Designing a nanobody against a WXG100 protein

The target was a protein of the WXG100 family, whose members are exported by bacterial type VII secretion systems. The modelled binding site lay along helices from two separate stretches of its chain.

Target sequence: MGNPDIQDLNSRAASLRSLADHIESLVDPPHTQSTQTMKTWAGPNADDVRGKLKSWRTKCSTVAKTLRVEAHKASQEAKDLQHPKK

Starting nanobody sequence: QVQLQESGGGLVQAGGSLRLSCVASGRTDSSALDVWFRQAPGKERKFVAAILRRLIAYAESVKGRFTISRDNAKNTVHLQMNSLKPEDTAVYYCHSMQFGLAEEYWGKGTQVTVSS

In silico complex, binder last:
């Protein structure tokens, strides 16, 4: 097994990024395209629905950003352990 | 409609353990993203751990000391906290994003105090 602290930090960074990507996939166009074929959100009087979905996507993006910030911290600590003078 | 209730907080000595629970009444979507956050006195609220189905992620600061889990039969998310340090002292909040409902919910928080 390699350096367990470095390996653990990089694994955690990957997990955080994977979760952020997954959250975005749940609210982004590939999933929305599948549900949008039902045309619940594309009608001419859908402005209120679009507004609510935009707010929801913003909240999800904020959570995903938080996870990516934590992933960056973990990746940076792993680099610092490899190169301590940084 | 979903209501979250945390429990399991308290005062513990450094090196000790606590198990937090977050019970969600009214949840019907097992695909929810459940997250623990914490807020130390005078600090910003920070991410601790998250679970979405089989995907689990932790903040760097809890380096293998904390374990998140979900019991879907009881609609409960747990945070097992081992090897507690004074730096873990905070109010711990559970948060749930229900993707089927496009809704988010917060618990009221539970205080964890770790004394040296």
């Amino acid at each position: 097994m390699g350096n367990p602290d470095i390996q653990d930090l990089n694994s955690r960074a990957a997990s955080l990024r994977s979760l952020a990507d997954h959250i975005e996939s749940l609210v982004d166009p590939p999933h929305t395209q599948s549900t949008q074929t039902m045309k619940t959100w594309a009608g001419p009087n859908a402005d209120d629905v679009r507004g609510k979905l935009k707010s929801w996507r913003t909240k999800c993006s904020t959570v995903a950003k938080t996870l990516r910030v934590e992933a960056h911290k973990a990746s940076q600590e792993a680099k610092d352990l490899q190169h301590p003078k940084k | 409609q979903v209501q979250l209730q945390e429990s399991g907080g308290g005062l513990v000595q450094a090196g000790g353990s606590l198990r937090l629970s977050c019970v969600a009444s009214g949840r019907t979507d097992s695909s929810a993203l459940d997250v623990w956050f914490r807020q130390a006195p005078g600090k910003e609220r920070k991410f601790v751990a998250a679970i979405l189905r089989r995907l689990i992620a932790y903040a760097e600061s809890v380096k293998g000391r904390f374990t998140i889990s979900r019991d879907n039969a009881k609609n409960t998310v747990h945070l097992q906290m081992n090897s507690l340090k004074p730096e873990d002292t905070a109010v711990y909040y559970c948060h749930s994003m229900q993707f089927g409902l496009a809704e988010e919910y917060w618990g009221k928080g539970t205080q964890v105090t770790v004394s040296s």

Every structure and outcome below was computed, and none was confirmed by experiment. Residues are numbered sequentially along each chain, without an antibody numbering scheme. All replacements were made in the binder, each time on the best design so far, called the current lead. The starting nanobody could not be placed on the target with confidence.

1. Met97Leu, in CDR3, brought a predicted gain. The binder now took up a defined position, with Leu97 resting against the target's Trp56, Cys60 and Val63. Leucine is shorter and less flexible than methionine, and probably fitted this nonpolar patch more snugly. This design became the current lead.

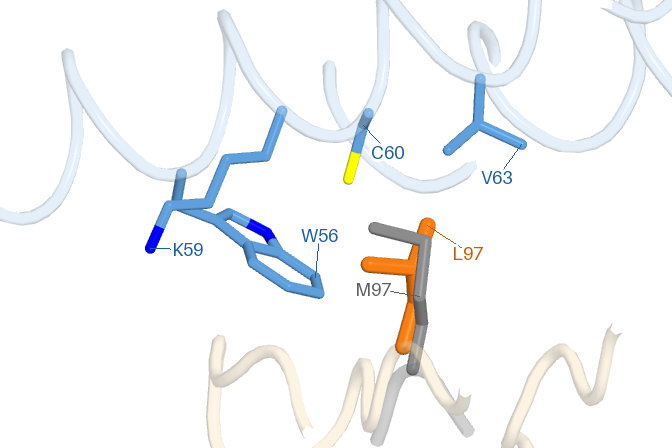
Met97Leu, with the old side chain in gray, the new one in orange, and target Trp56, Lys59, Cys60 and Val63 in blue. In every panel, a dashed line is a polar contact in that particular model; the text counts only contacts that most of the models share.

2. Phe99Ile, also in CDR3, caused a large predicted loss and was discarded. The phenylalanine had lain against target Ile23, Leu26, Val27 and Trp56, linking both helical stretches. With isoleucine, no reliable binding arrangement emerged, which suggested that a smaller hydrophobic group could not span them.

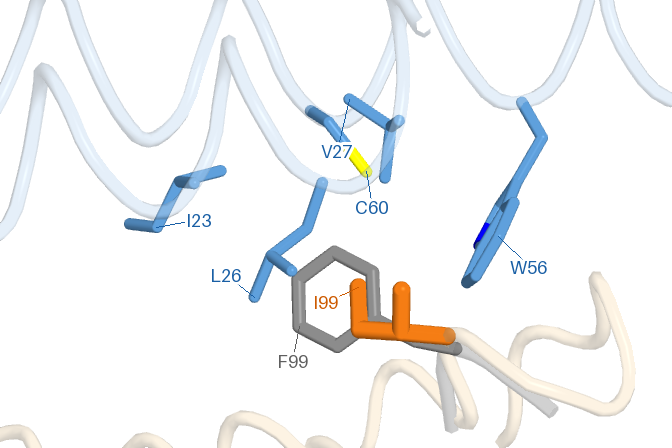
Phe99Ile beside target Ile23, Leu26, Val27, Trp56 and Cys60.

3. Ile56Val in CDR2 and Glu104Ser in CDR3 were together computed to be unfavorable, and neither was kept. Binder Ile56 had only grazed target Ser15, whereas Glu104 had formed a salt bridge with target Lys59. Afterward the binder's placement was uncertain. Removal of the charge pair was a plausible cause, but the replacements were not tested separately.

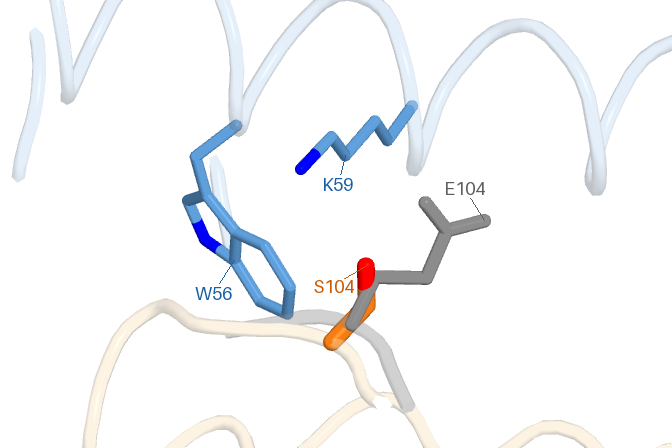
Glu104Ser with target Trp56 and Lys59.

4. Leu33Trp, in CDR1, was computed to be strongly unfavorable, so leucine stayed. It had nestled against target Leu19 and Ile23, and the tryptophan design could not be docked convincingly. The double ring was probably too bulky for that space.

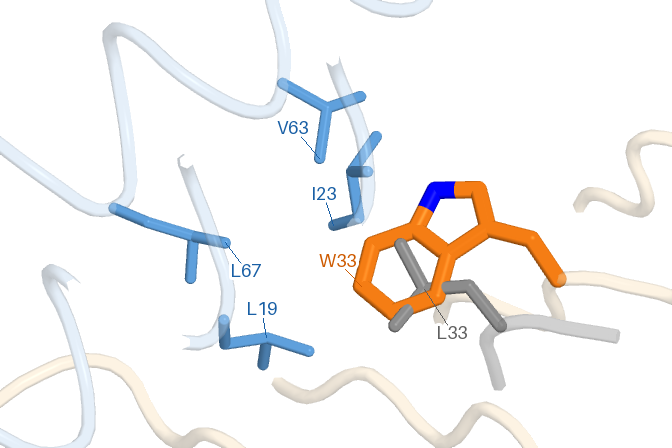
Leu33Trp near target Leu19, Ile23, Val63 and Leu67.

5. Leu52Ile, in CDR2, gave a large predicted loss and was dropped. Binder Leu52 had contacted target Leu19 and His22, but its isomer left the complex poorly defined. Isoleucine branches at the beta carbon, next to the backbone, so shape appeared to matter even at equal size.

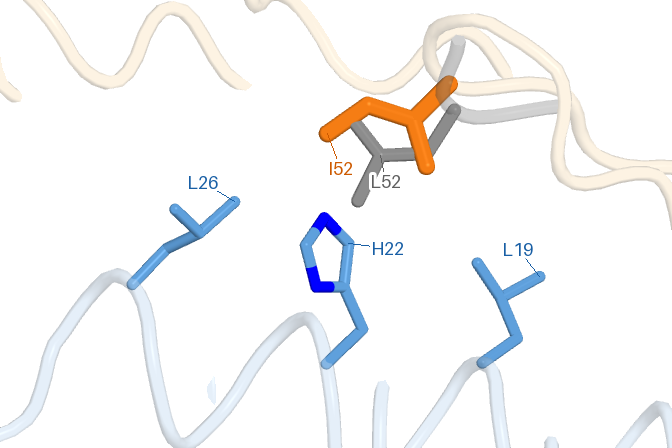
Leu52Ile with target Leu19, His22 and Leu26.

6. Glu104Asp, in CDR3, was computed to be favorable and entered the current lead. Like glutamate, aspartate lay against target Lys59 and formed a salt bridge with it. Elsewhere, binder Lys63 gained a salt bridge to target Asp8. The shorter acid may have held the same charge pair with less flexibility, or shifted how the binder sat.

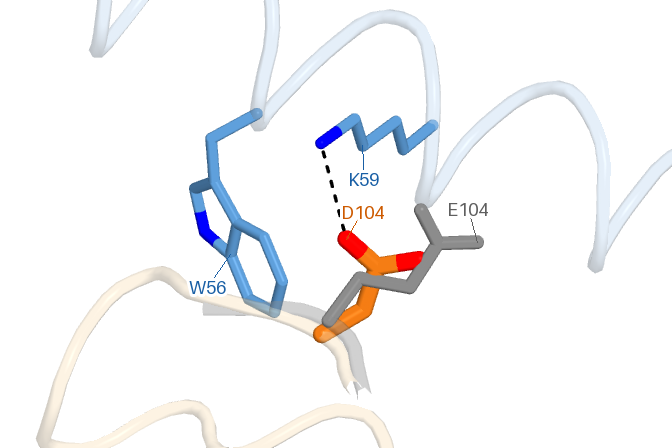
Glu104Asp beside target Trp56 and Lys59.

7. Phe99Leu led to a large predicted loss, and the current lead stood. The ring's packing against target Ile23, Leu26, Val27 and Trp56 gave way to an unreliable placement. Since leucine did no more to preserve it than isoleucine had, this patch seemed to need the reach or flat face of phenylalanine.

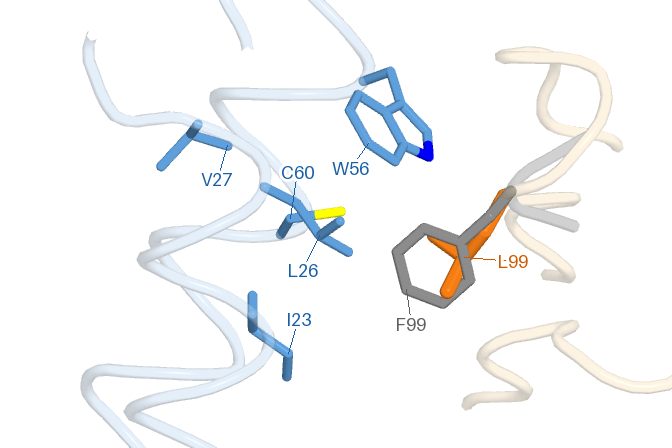
Phe99Leu among target Ile23, Leu26, Val27, Trp56 and Cys60.

8. Leu97Phe was computed to be unfavorable and was not retained. Phenylalanine kept leucine's contacts with target Trp56, Cys60 and Val63 and also reached Lys59. The contacts alone did not explain the loss, though the larger ring may have crowded the patch.

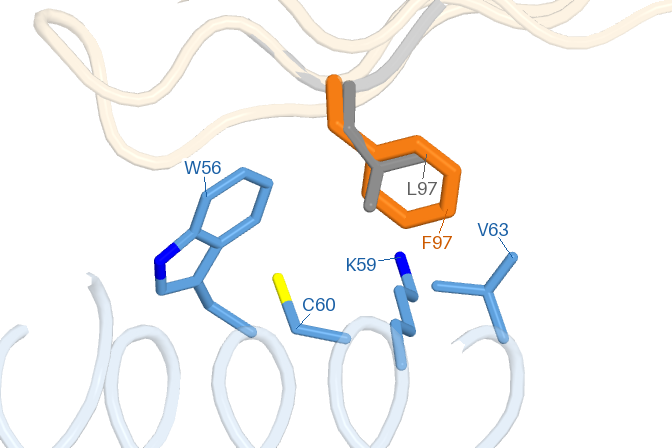
Leu97Phe with target Trp56, Lys59, Cys60 and Val63.

9. Ala102Met, in CDR3, produced a predicted gain and was carried forward. Alanine had reached only target Trp56, while methionine extended to target Lys52 and Leu53 as well, probably burying more nonpolar surface. Other shifts may have contributed: binder Glu103 gained a salt bridge to target Lys52, while binder Lys63 lost its bridge to target Asp8 and its contact with Arg12.

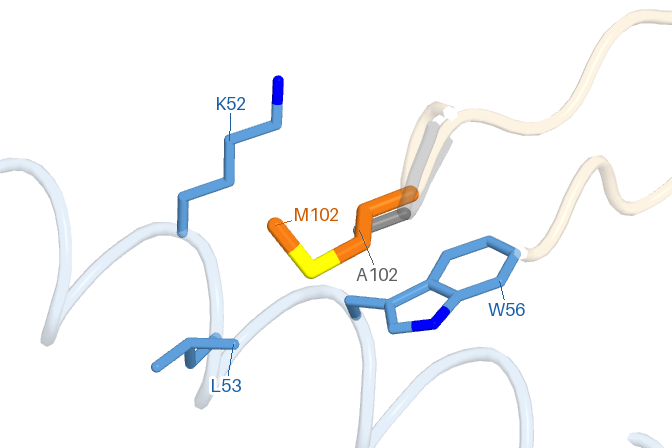
Ala102Met near target Lys52, Leu53 and Trp56.

10. Leu52Val, in CDR2, was computed to be strongly unfavorable and was set aside. Where leucine had rested on target Leu19 and His22, valine left the binder without a dependable position. Being both shorter and beta-branched, it presumably could not fill the same space.

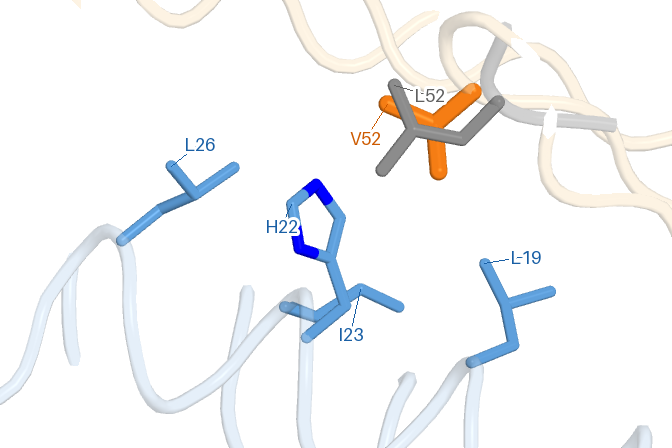
Leu52Val with target Leu19, His22, Ile23 and Leu26.

11. Leu52Ile, repeated now that the current lead carried Asp104 and Met102, gave a predicted loss. This time the complex remained well defined, and isoleucine touched target Leu19 and His22 just as leucine had. The revised CDR3 may have cushioned a poorer local fit. Leucine was retained.

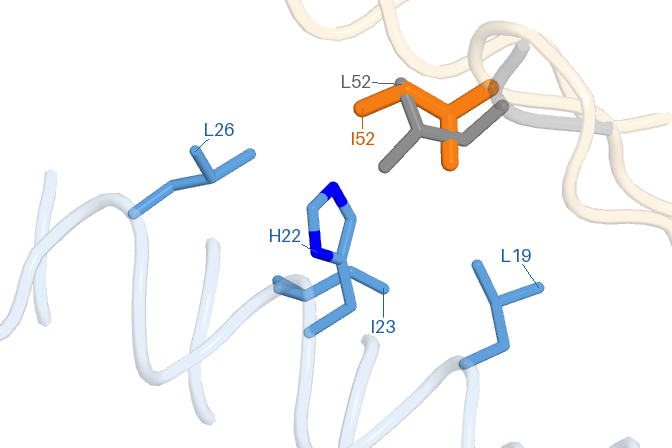
Leu52Ile beside target Leu19, His22, Ile23 and Leu26.

12. With Leu97Ile in CDR3 came a large predicted loss, leaving the current lead unchanged. Leucine had sat against target Trp56, Cys60 and Val63, whereas isoleucine yielded no trustworthy arrangement. Leucine had now outperformed methionine, phenylalanine and isoleucine here, implying that the patch selected for shape as well as hydrophobicity.

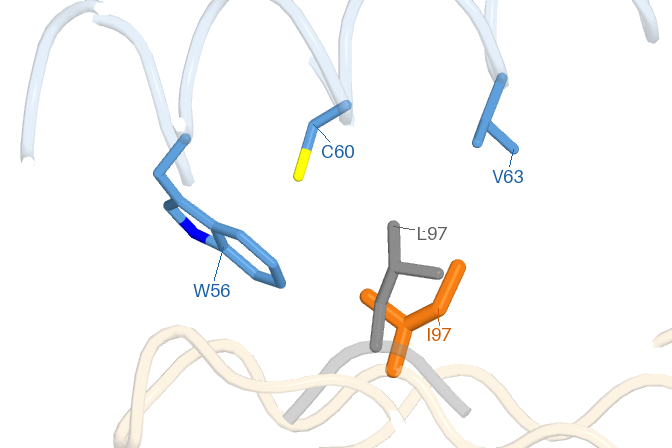
Leu97Ile with target Trp56, Cys60 and Val63.

13. Asp34Met in CDR1 and Leu55Glu in CDR2 jointly gave a predicted gain, and both joined the current lead. Binder position 34 had no consistent contact with the target before or after. Leu55 had leaned on target Leu19 and His22; glutamate kept the Leu19 contact and formed hydrogen bonds to target Ser18 and His22. Its carbon stem and polar tip seemed suited to this border between nonpolar and polar surface. Binder Phe99 also regained a lapsed contact with target Ile23, while Met102 lost touch with target Lys52. Neither replacement could be credited alone, since Met34 might have acted within the nanobody.

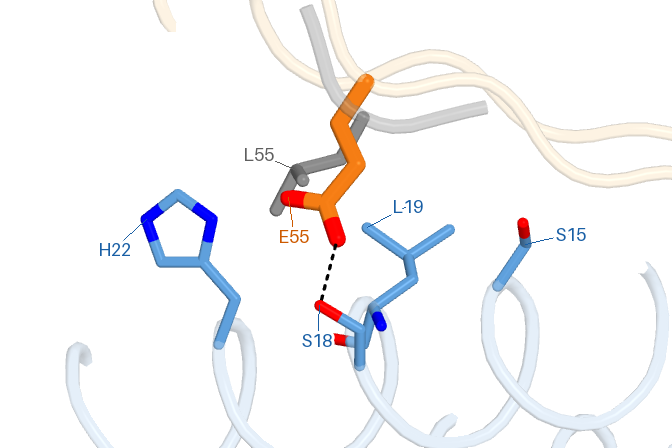
Leu55Glu near target Ser15, Ser18, Leu19 and His22.

14. Ser31Asn, in CDR1, was computed to be essentially neutral and was not adopted. Neither side chain engaged the target consistently, which probably explained why exchanging one small polar group for another mattered so little.

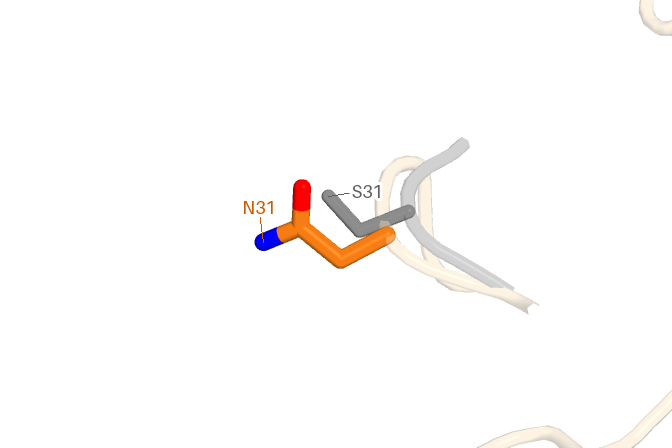
Ser31Asn, with no target residue near enough to be drawn.

15. Phe99Gly resulted in a large predicted loss and was rejected. Phenylalanine had covered target Ile23, Leu26, Val27 and Trp56, but glycine merely brushed Trp56, and binder Leu33 also lost its contact with target Leu19. Removing the ring probably left a gap and loosened the neighboring packing.

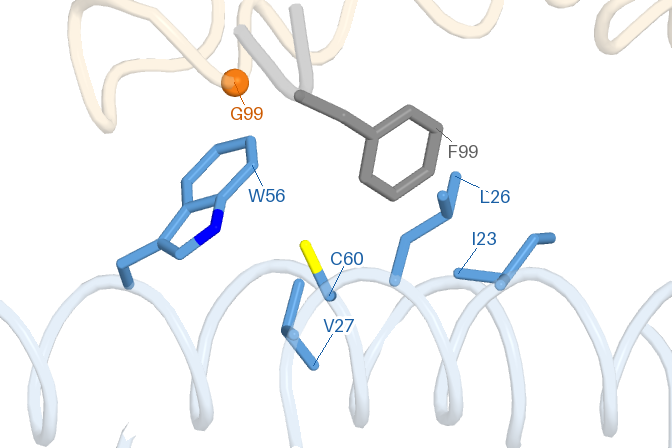
Phe99Gly with target Ile23, Leu26, Val27, Trp56 and Cys60.

16. Leu101Ile, in CDR3, made no appreciable predicted difference, so the current lead kept leucine. That leucine had made no lasting target contact, and isoleucine only skimmed target Lys52. The exchange that had been costly at binder positions 52 and 97 was tolerated here, probably because this side chain lay at the margin of the interface.

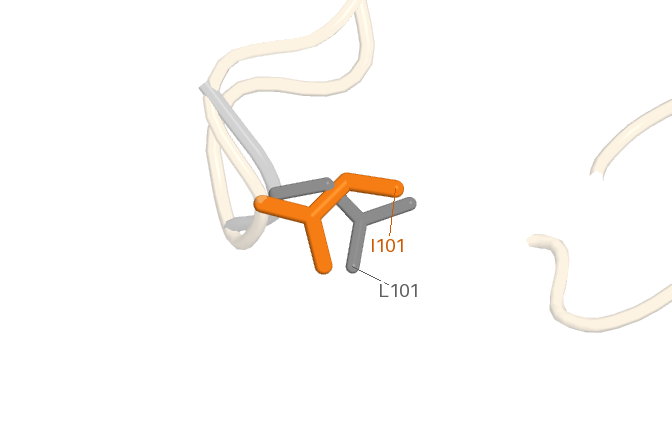
Leu101Ile, with no target residue close enough to appear.

17. Ala59His, in CDR2, was computed to be unfavorable and was not kept. Alanine had scarcely touched target Glu70, whereas histidine pressed against it and formed a hydrogen bond. However, Glu70 lost its packing with binder Phe47 and its backbone hydrogen bond with binder Glu60, and binder Lys63 came close to the similarly charged target Arg12. The new bond apparently did not repay these disruptions.

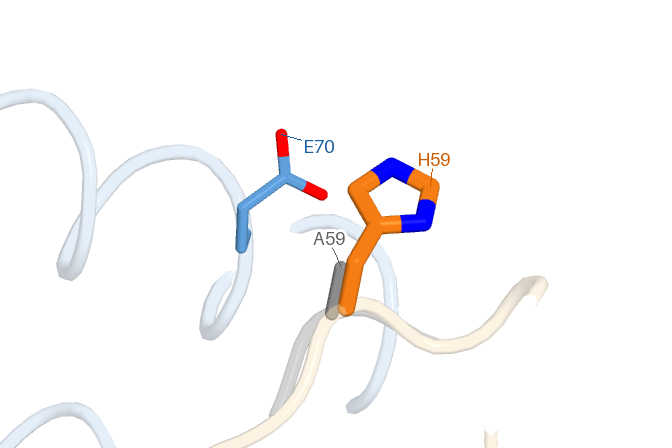
Ala59His beside target Glu70.

The best design overall was design 13, which carried Asp34Met, Leu55Glu, Met97Leu, Ala102Met and Glu104Asp. It represented a large predicted gain over the start, and its interface was modelled with moderate confidence.

Final nanobody sequence: QVQLQESGGGLVQAGGSLRLSCVASGRTDSSALMVWFRQAPGKERKFVAAILRREIAYAESVKGRFTISRDNAKNTVHLQMNSLKPEDTAVYYCHSLQFGLMEDYWGKGTQVTVSS

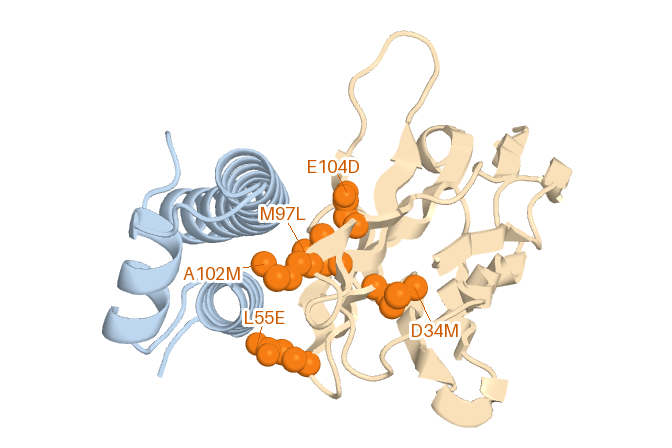
The final complex, with the target in pale blue, the binder in pale orange, and side chains that differ from the start as orange spheres.

Taken together, the predictions favored a closely fitted hydrophobic center. In CDR3, this meant leucine at 97 against target Trp56, Cys60 and Val63, phenylalanine at 99 across Ile23, Leu26, Val27 and Trp56, and a long nonpolar methionine at 102 beside Leu53 and Trp56. Leucines at binder positions 33 and 52 covered the area around target Leu19.

Around that center, the predictions favored a short acid at binder position 104 opposite target Lys59 and, when introduced together with Met34, glutamate at 55 facing target Ser18 and His22. Three unvaried binder residues completed the modelled interface: Phe47 against target Leu16, Thr66, Leu67 and Glu70, Ala57 against target Leu16, and Glu60, which paired with target Arg12 despite lying near the like charge of Glu77. The computed outcomes argued against beta-branched side chains at binder positions 52 and 97, bulky rings at 33, 59 and 97, and giving up the aromatic ring at 99.